Side-chain changes in a nanobody against a BON domain-containing protein

An aspartate in a helix, with a valine about a turn away on either side, marks this site on a bacterial BON domain-containing protein. A neighbouring strand and nearby loops complete the surface, and the binder is a 120-residue nanobody. All structures and binding effects described here are computed and would need testing by experiment.

Target sequence: MAVDDKLINVRVDQIFVRRGVDTTKLNYSTAKGSVTITGFLKGRSKTAEPKSNTDMKQIDYMIRKIPNVKGVVWNLQNWRKDGATWKKIMSAKEQFGEGG

Starting binder sequence: QVQLQESGGGLVQPGGSLRLSCAASGLTSGYYRMSWYRQAPGKERELVATTISSTDFIQYADSVKGRFTISRDNAKNTVSLQMNSLKPEDTAVYYCNLRLFLDDNNARYWGQGTQVTVSS

Predicted starting complex, target first:
């Protein structure tokens, strides 16, 4: 489908919005079905914020299920994938108690 | 260059109504999400309502469900927010936000904000 990459980005965005993620801190792009996600993965509220390996696996799974997605590359500043397990890492902003 | 023009803010009594509008110009893709955010003094900015141009997707903050309605005019690339049954806690600066989906990236734009004040 000739416009699939734009539609994939729309579907990725929709997944994040439905899960209560603060998308103003994320960027996601798709080239020929390869999705790249960068930035900070934060919730709009404390209860909405992804906190666990299970939360991250669920989000990753939902994105991979989007039609025509060929792969997902995550380049987050506050999470990394270490083998099969997701680990939250602290950014310089989080380490210094970002208060304004 | 994408530009957003907000209008419709003002002062209204509790129980009253206002309609906000945001028109987008300079769009280079028909794939975008337009949203209303708000920020009250001393509080973090919060998503109020959002809609995506190419879908029927709409989402509201729980605090405004049943009272606020977002609508979109695709021909004019304009989104509106009808705010009914307004409460003092709805007092905030309301911002229009646009996320433009391009082939291999997306871009984000913010309006200047419009003040909504709900007070006796």

Numbering runs sequentially along each chain rather than by an antibody scheme. In the starting model, the aspartate, target D13, forms a salt bridge with binder R33 in CDR1. CDR2 lies against target V10, Q14, V17 and R18, while CDR3 reaches both the helix and the strand from target L26 to T30. Each mutant is made from the current lead, initially the starting binder, and compared with it.

The first mutant is L102F/R108S. Binder L102 hydrogen-bonds through its backbone to target N9, and binder R108 bonds to the backbone of target T24 and L26. If these changes are made, the binder is predicted to bind worse. F102 keeps the backbone bond, S108 makes no lasting contact, and binder D103 loses its salt bridge to target K6. The contacts do not single out a cause.

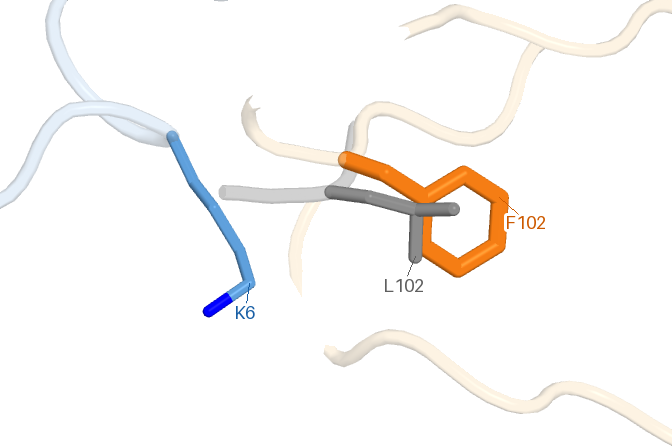
L102F near target K6, with the old side chain in gray, the new one in orange and target residues in blue. Throughout, dashed lines are the polar contacts of just the one model drawn; some don't hold up in repeat predictions, and the text doesn't count them.

In R33E/R99Y/D104N, binder R33 starts out paired with target D13, resting on V17 and bonded to T23. Binder R99 bonds to target Y28 and the backbone of T23 and L26, while binder D104 grazes the strand. With these changes, predicted binding weakens sharply, and no reliable complex emerges. Glutamate probably repels target D13, and tyrosine cannot reproduce arginine's spread of hydrogen-bond donors, though the effects cannot be separated.

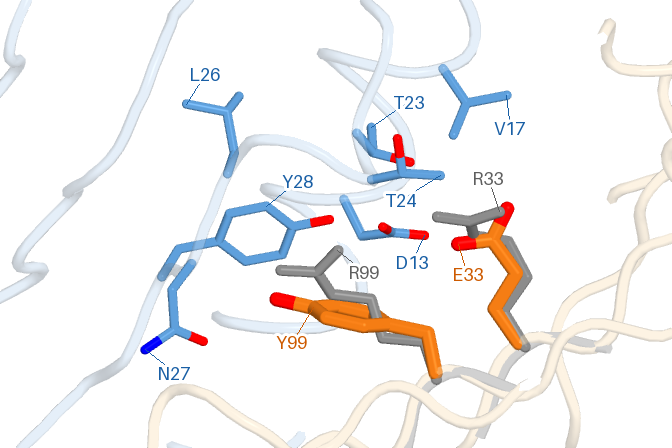
R99Y and R33E laid onto the earlier design's pose, with target D13, V17, T23, L26 and Y28.

R33D/F57D replaces the partner of target D13 along with binder F57, whose ring lies across target Q14, V17 and R18. The probable effect is a large impairment of binding. The model cannot place this mutant with confidence. An acid facing D13 and a charge on the valine's nonpolar surface are both plausible causes.

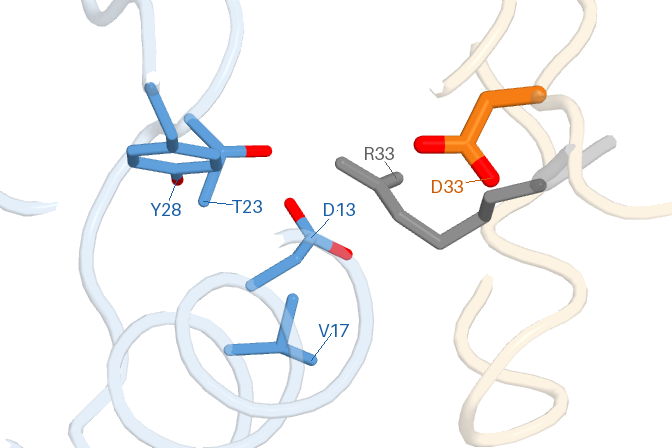
R33D beside target D13, V17, T23 and Y28.

S29D/R33K alters binder S29, which only brushes target K6, and again the arginine at target D13. In terms of predicted binding, it is a step backward. K33 keeps the salt bridge and the bond to target T23 but leaves V17, and D29 pairs with target K6 as binder D103 lets go of it. Retaining the positive charge may explain why the loss is milder than with the acids at 33.

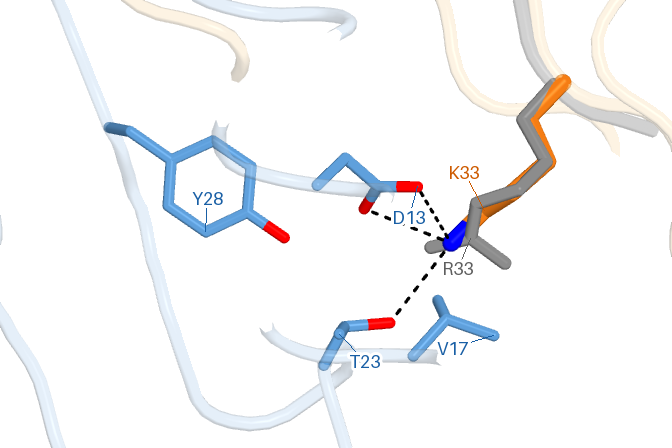
R33K beside target D13, V17, T23 and Y28.

F57S/N105F exchanges the ring over target Q14, V17 and R18 and binder N105, which lightly meets target N9, Y28 and S29. Computed affinity falls steeply. S57 hardly reaches the helix, F105 only skims target S29, and binder R33 loses its bond to target T23. Serine is probably too small to cover V17, and the new ring in CDR3 finds no comparable surface.

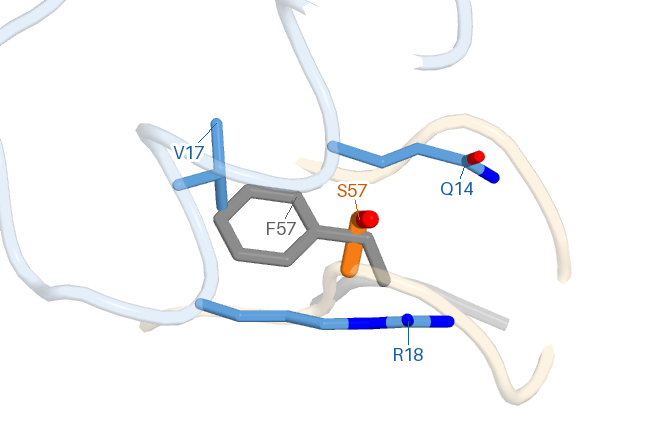
F57S with the old binder laid onto the new pose, beside target Q14, V17 and R18.

R99K/L102P/R108N changes both CDR3 arginines that bond to the target backbone between T23 and L26, plus the leucine bonded to target N9. The binder is expected to bind worse if these changes are made. K99 still reaches target L26 and Y28 but loses its bonds to T23 and Y28, and N108 is nearly out of contact. P102 rests on target K6 and, lacking an amide hydrogen, gives up the N9 bond. The thinner bonding at 99 and 102 may account for the decline.

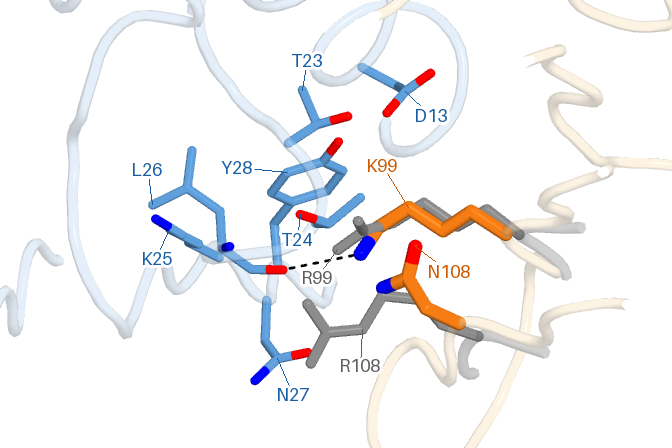
R99K and R108N near target D13 and the stretch from T23 to Y28.

S29P/F101S involves the serine near target K6 and binder F101, which sits against target N9, V10 and D13. With this pair, modelled binding weakens greatly, leaving no dependable pose. Removing the ring probably uncovers the helix face, although proline could also distort CDR1.

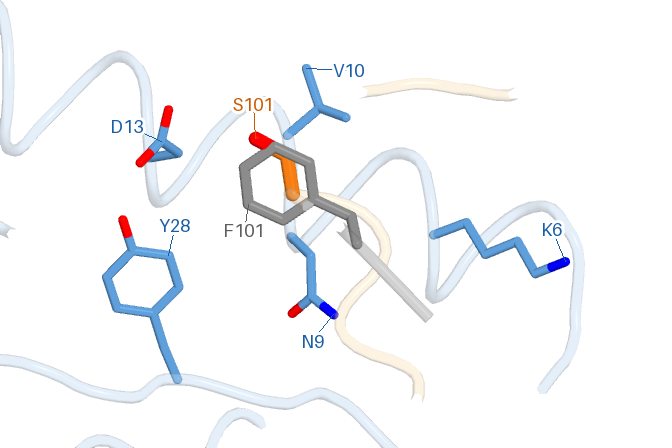
F101S with target K6, N9, V10, D13 and Y28.

F101N/N105H changes the same ring on the helix and the loosely engaged asparagine near the strand. A severe impairment of binding is probable. Again no trustworthy complex forms, this time with CDR1 unchanged, which suggests that a small polar side chain at 101 is a poor cover for target V10.

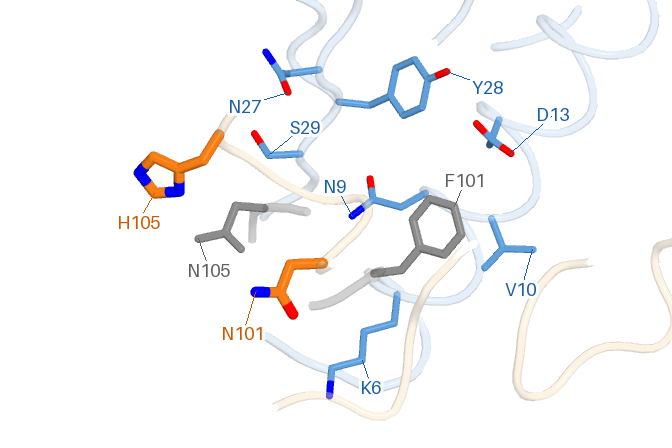
F101N and N105H with target N9, V10, D13, N27, Y28 and S29.

L102Y/D103S replaces the leucine bonded to target N9 and the aspartate that forms a salt bridge with target K6. For predicted binding, it is an improvement, and it becomes the current lead. Y102 keeps the backbone bond, while the backbone of S103 bonds to target N9 and to the backbone of target T30. Binder Y31 gains a bond to target D4, and binder R99 a salt bridge with target D13. The loop seems to settle more closely between helix and strand, making the K6 pairing dispensable, but neither change is tested alone.

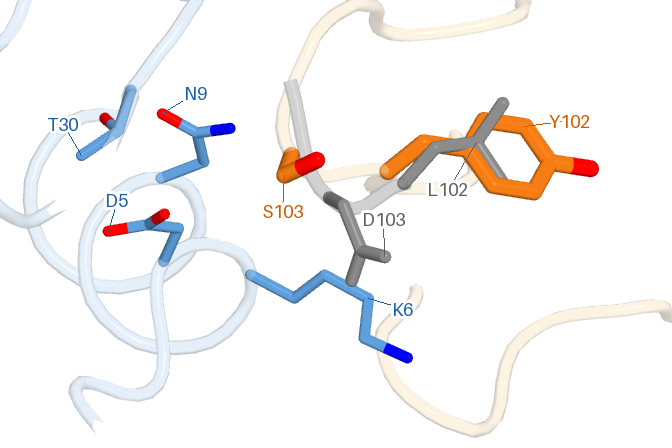
D103S and L102Y with target D5, K6, N9 and T30.

In F101E/N106H, the ring being replaced now touches target Y28 as well as the helix, and binder N106 lies on target N27 and Y28, bonding to the latter's backbone. Predicted affinity drops drastically, and the pose becomes uncertain. Glutamate would bring negative charge to a partly nonpolar patch beside target D13, a likely cost whatever histidine contributes.

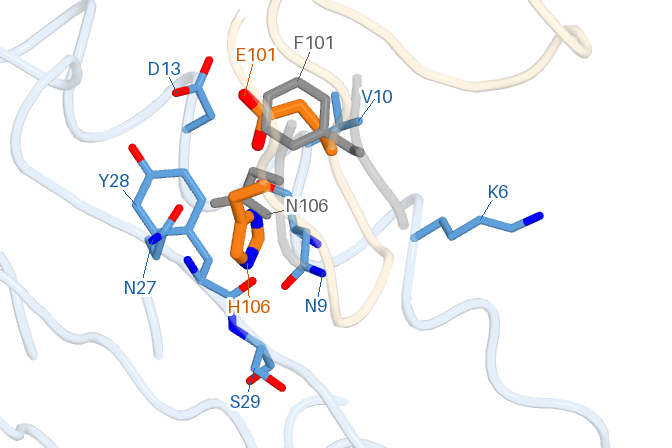
F101E and N106H laid onto the earlier design's pose, with target N9, V10, D13, N27 and Y28.

F57K/Q59W changes the CDR2 ring over target Q14, V17 and R18, and binder Q59, which bonds to target R44 and the backbone of V17. If both changes are made, the binder is predicted to bind far worse. K57 retains target Q14 but brings its positive charge close to R18. W59 lies against target V17 and R44 without bonding to either. Repulsion and the missing hydrogen bonds probably outweigh the added bulk.

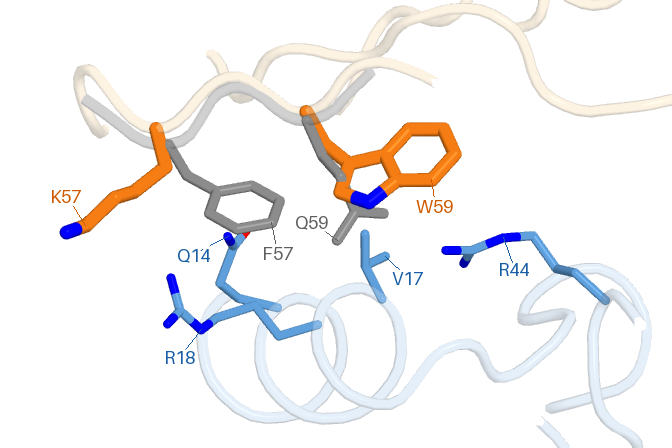
F57K and Q59W with target Q14, V17, R18 and R44.

R33N/D104E/N105S combines the arginine engaging target D13, V17 and T23 with two CDR3 residues at the fringe of the strand. Computed binding weakens greatly with this combination. N33 offers target D13 only a neutral hydrogen bond and reaches neither V17 nor T23. E104 adds contacts with target S29 and A31, and S105 stays peripheral. The lost salt bridge is the likeliest cause, consistent with the other mutants lacking a positive charge at 33.

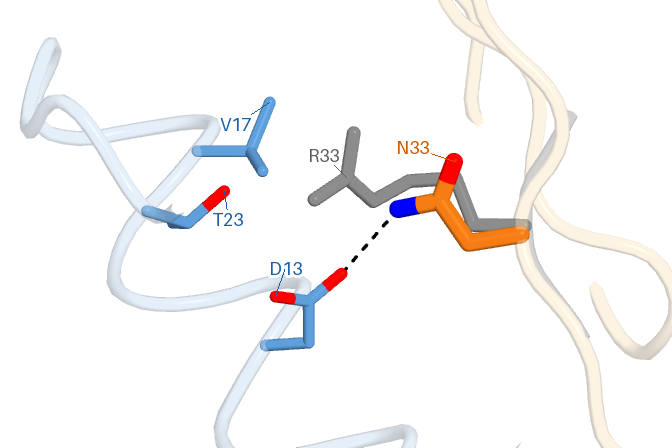
R33N with target D13, V17 and T23.

S29T/D56N/N105R alters binder S29 and N105, which just graze target K6 and Y28 respectively, and binder D56, which has no persistent contact. The result is a probable improvement in binding, and this mutant becomes the current lead. T29 and R105 remain marginal, and N56 stays clear of the target. The contacts do not explain the gain.

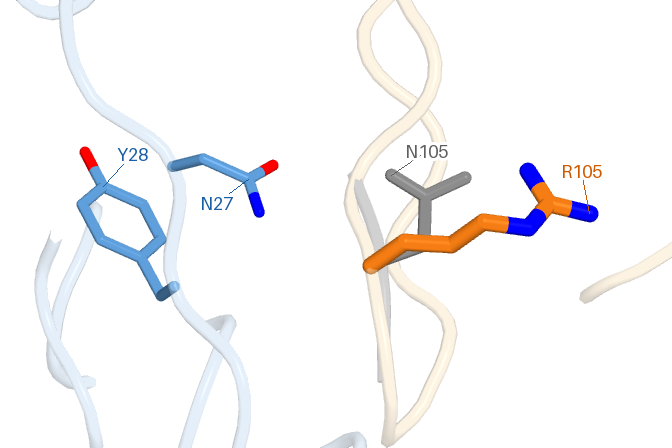
N105R near target N27 and Y28.

F101Q/S103N/D104N replaces the ring on the helix and target Y28, the serine bonded to target N9 and T30, and the aspartate skirting target S29. In terms of expected binding, it is a long step backward. No convincing pose is found. Glutamine is longer than asparagine but still polar, and probably fails to replace the ring, though the other changes may contribute.

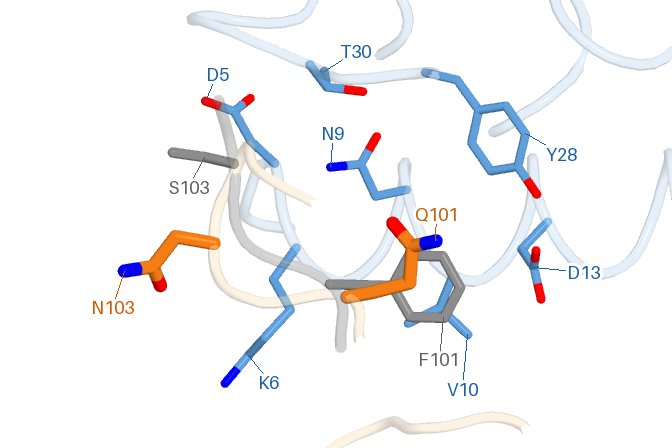
F101Q and S103N with target N9, V10, D13, Y28 and T30.

In D104Y/N106D/R108M, binder D104 begins at the edge of target S29, binder N106 bonds to target N27 and Y28, and binder R108 bonds to the backbone of target L26. Predicted affinity declines. Y104 rests on target A31 and M108 on target T24, but D106 almost leaves the strand, and binder T55 loses a bond to target Q14. Aspartate lacks asparagine's side-chain donor, and its weaker hold on the strand may be responsible.

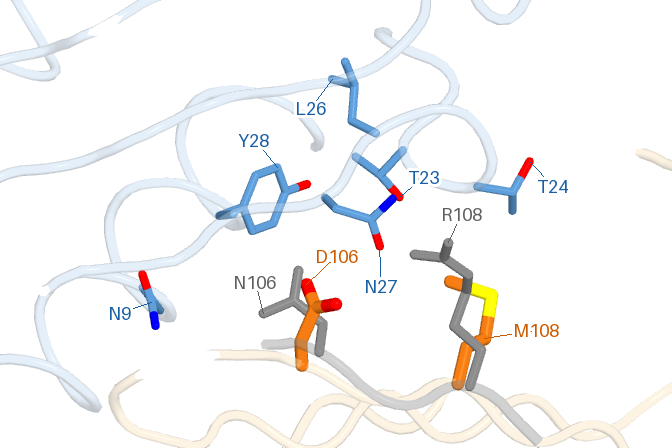
R108M and N106D with target T23, T24, L26, N27 and Y28.

I52N/N106T changes binder I52, which leans on target Q14, and the asparagine bonded to target N27 and Y28. If these changes are made, the binder should bind about equally well, according to the prediction, so the current lead stays. N52 bonds to target Q14 and touches V10, while T106 bonds to target N27 and lies against Y28. Both substitutions may be tolerated, or their effects may cancel.

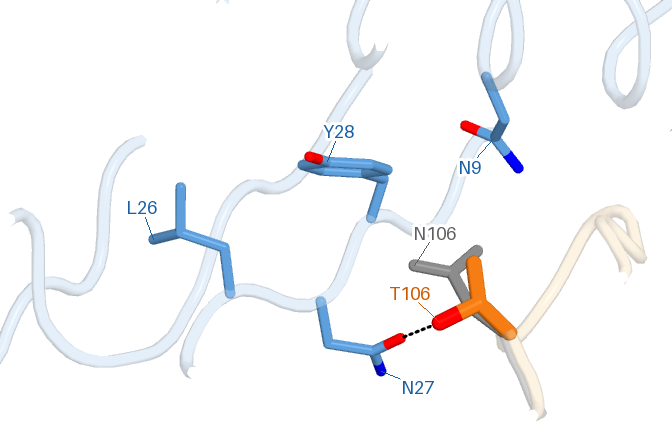
N106T with target N9, L26, N27 and Y28.

F101I/Y102K replaces the ring spanning target N9, V10, D13 and Y28, and the tyrosine whose backbone bonds to N9. With these changes, modelled binding weakens sharply. I101 still covers the helix but misses target Y28, and K102 keeps the backbone bond. Binder Y31 and T55 lose their bonds to target D4 and Q14. Nonpolar character at 101 seems to preserve the pose without matching the ring's reach, although lysine near target K6 could also be costly.

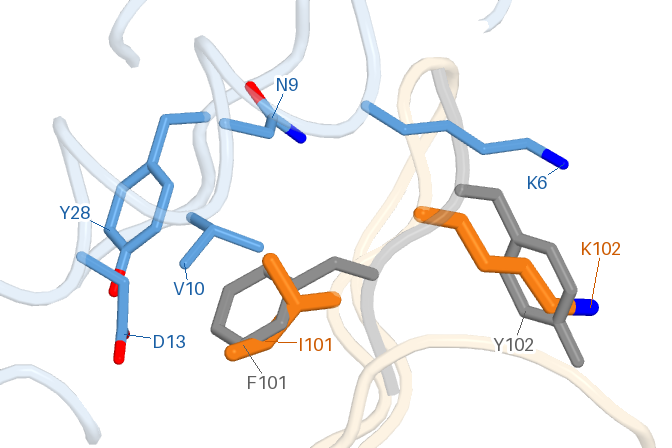
F101I and Y102K with target K6, N9, V10, D13 and Y28.

N106T/R108D changes the asparagine on target N27 and Y28 and the arginine bonded to the backbone of target L26. Binding is predicted to improve, and the mutant becomes the current lead. T106 keeps a backbone bond to target N27 and lies on Y28, while D108 scarcely meets target T24. Binder R105 gains a backbone-to-backbone bond with target Y28, and binder R99 now bonds to Y28 and rests on T23. Replacing R108 with an acid may relieve repulsion from R99, but neither change is isolated. The arginine's own bond appears expendable here.

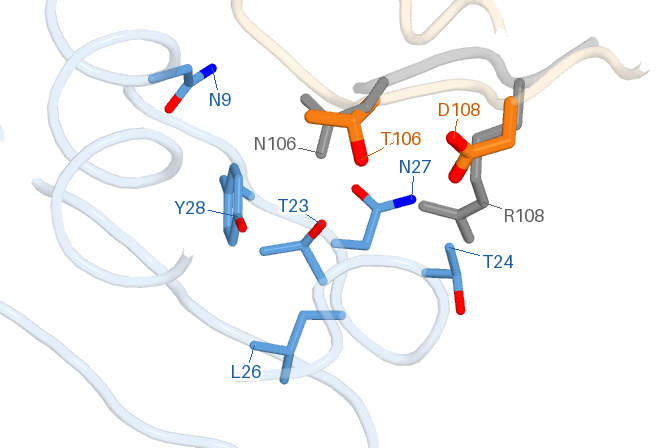
N106T and R108D with target T23, T24, L26, N27 and Y28.

This lead is the best design overall, carrying S29T/D56N/L102Y/D103S/N105R/N106T/R108D. Its modelled interface is confident, and it is predicted to bind far better than the starting binder.

Final binder sequence: QVQLQESGGGLVQPGGSLRLSCAASGLTTGYYRMSWYRQAPGKERELVATTISSTNFIQYADSVKGRFTISRDNAKNTVSLQMNSLKPEDTAVYYCNLRLFYSDRTADYWGQGTQVTVSS

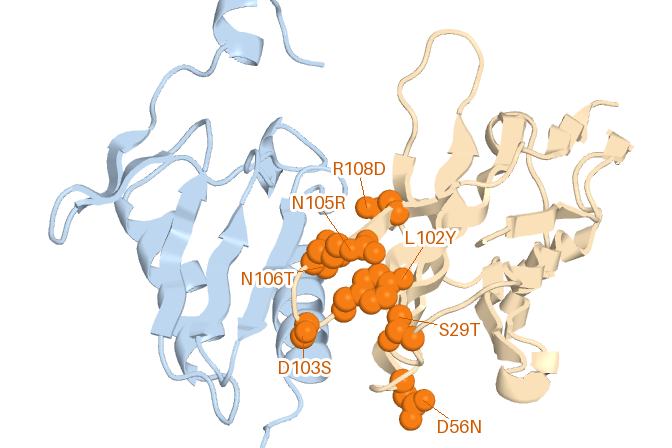
The whole final complex, with the target in pale blue, the binder in pale orange and side chains that differ from the start as orange spheres.

For this target, the predictions favor long, positively charged side chains at binder positions 33 and 99, preferably arginines, to pair with target D13 and bond to the T23 region. They favor phenylalanine at 101, across target N9, V10, D13 and Y28, and at 57, across Q14, V17 and R18. Glutamine at 59 supplies a hydrogen bond to target R44, and the unvaried Y31 covers the start of the helix. Along CDR3 they favor backbone bonding to target N9 and the strand, achieved with Y102, S103, R105 and T106 alongside D108. Because all changes came in combination, these preferences are inferences. The predictions argue against acids facing target D13, positive charge beside target R18, small or polar replacements for either phenylalanine, and trading hydrogen bonds for bulk alone.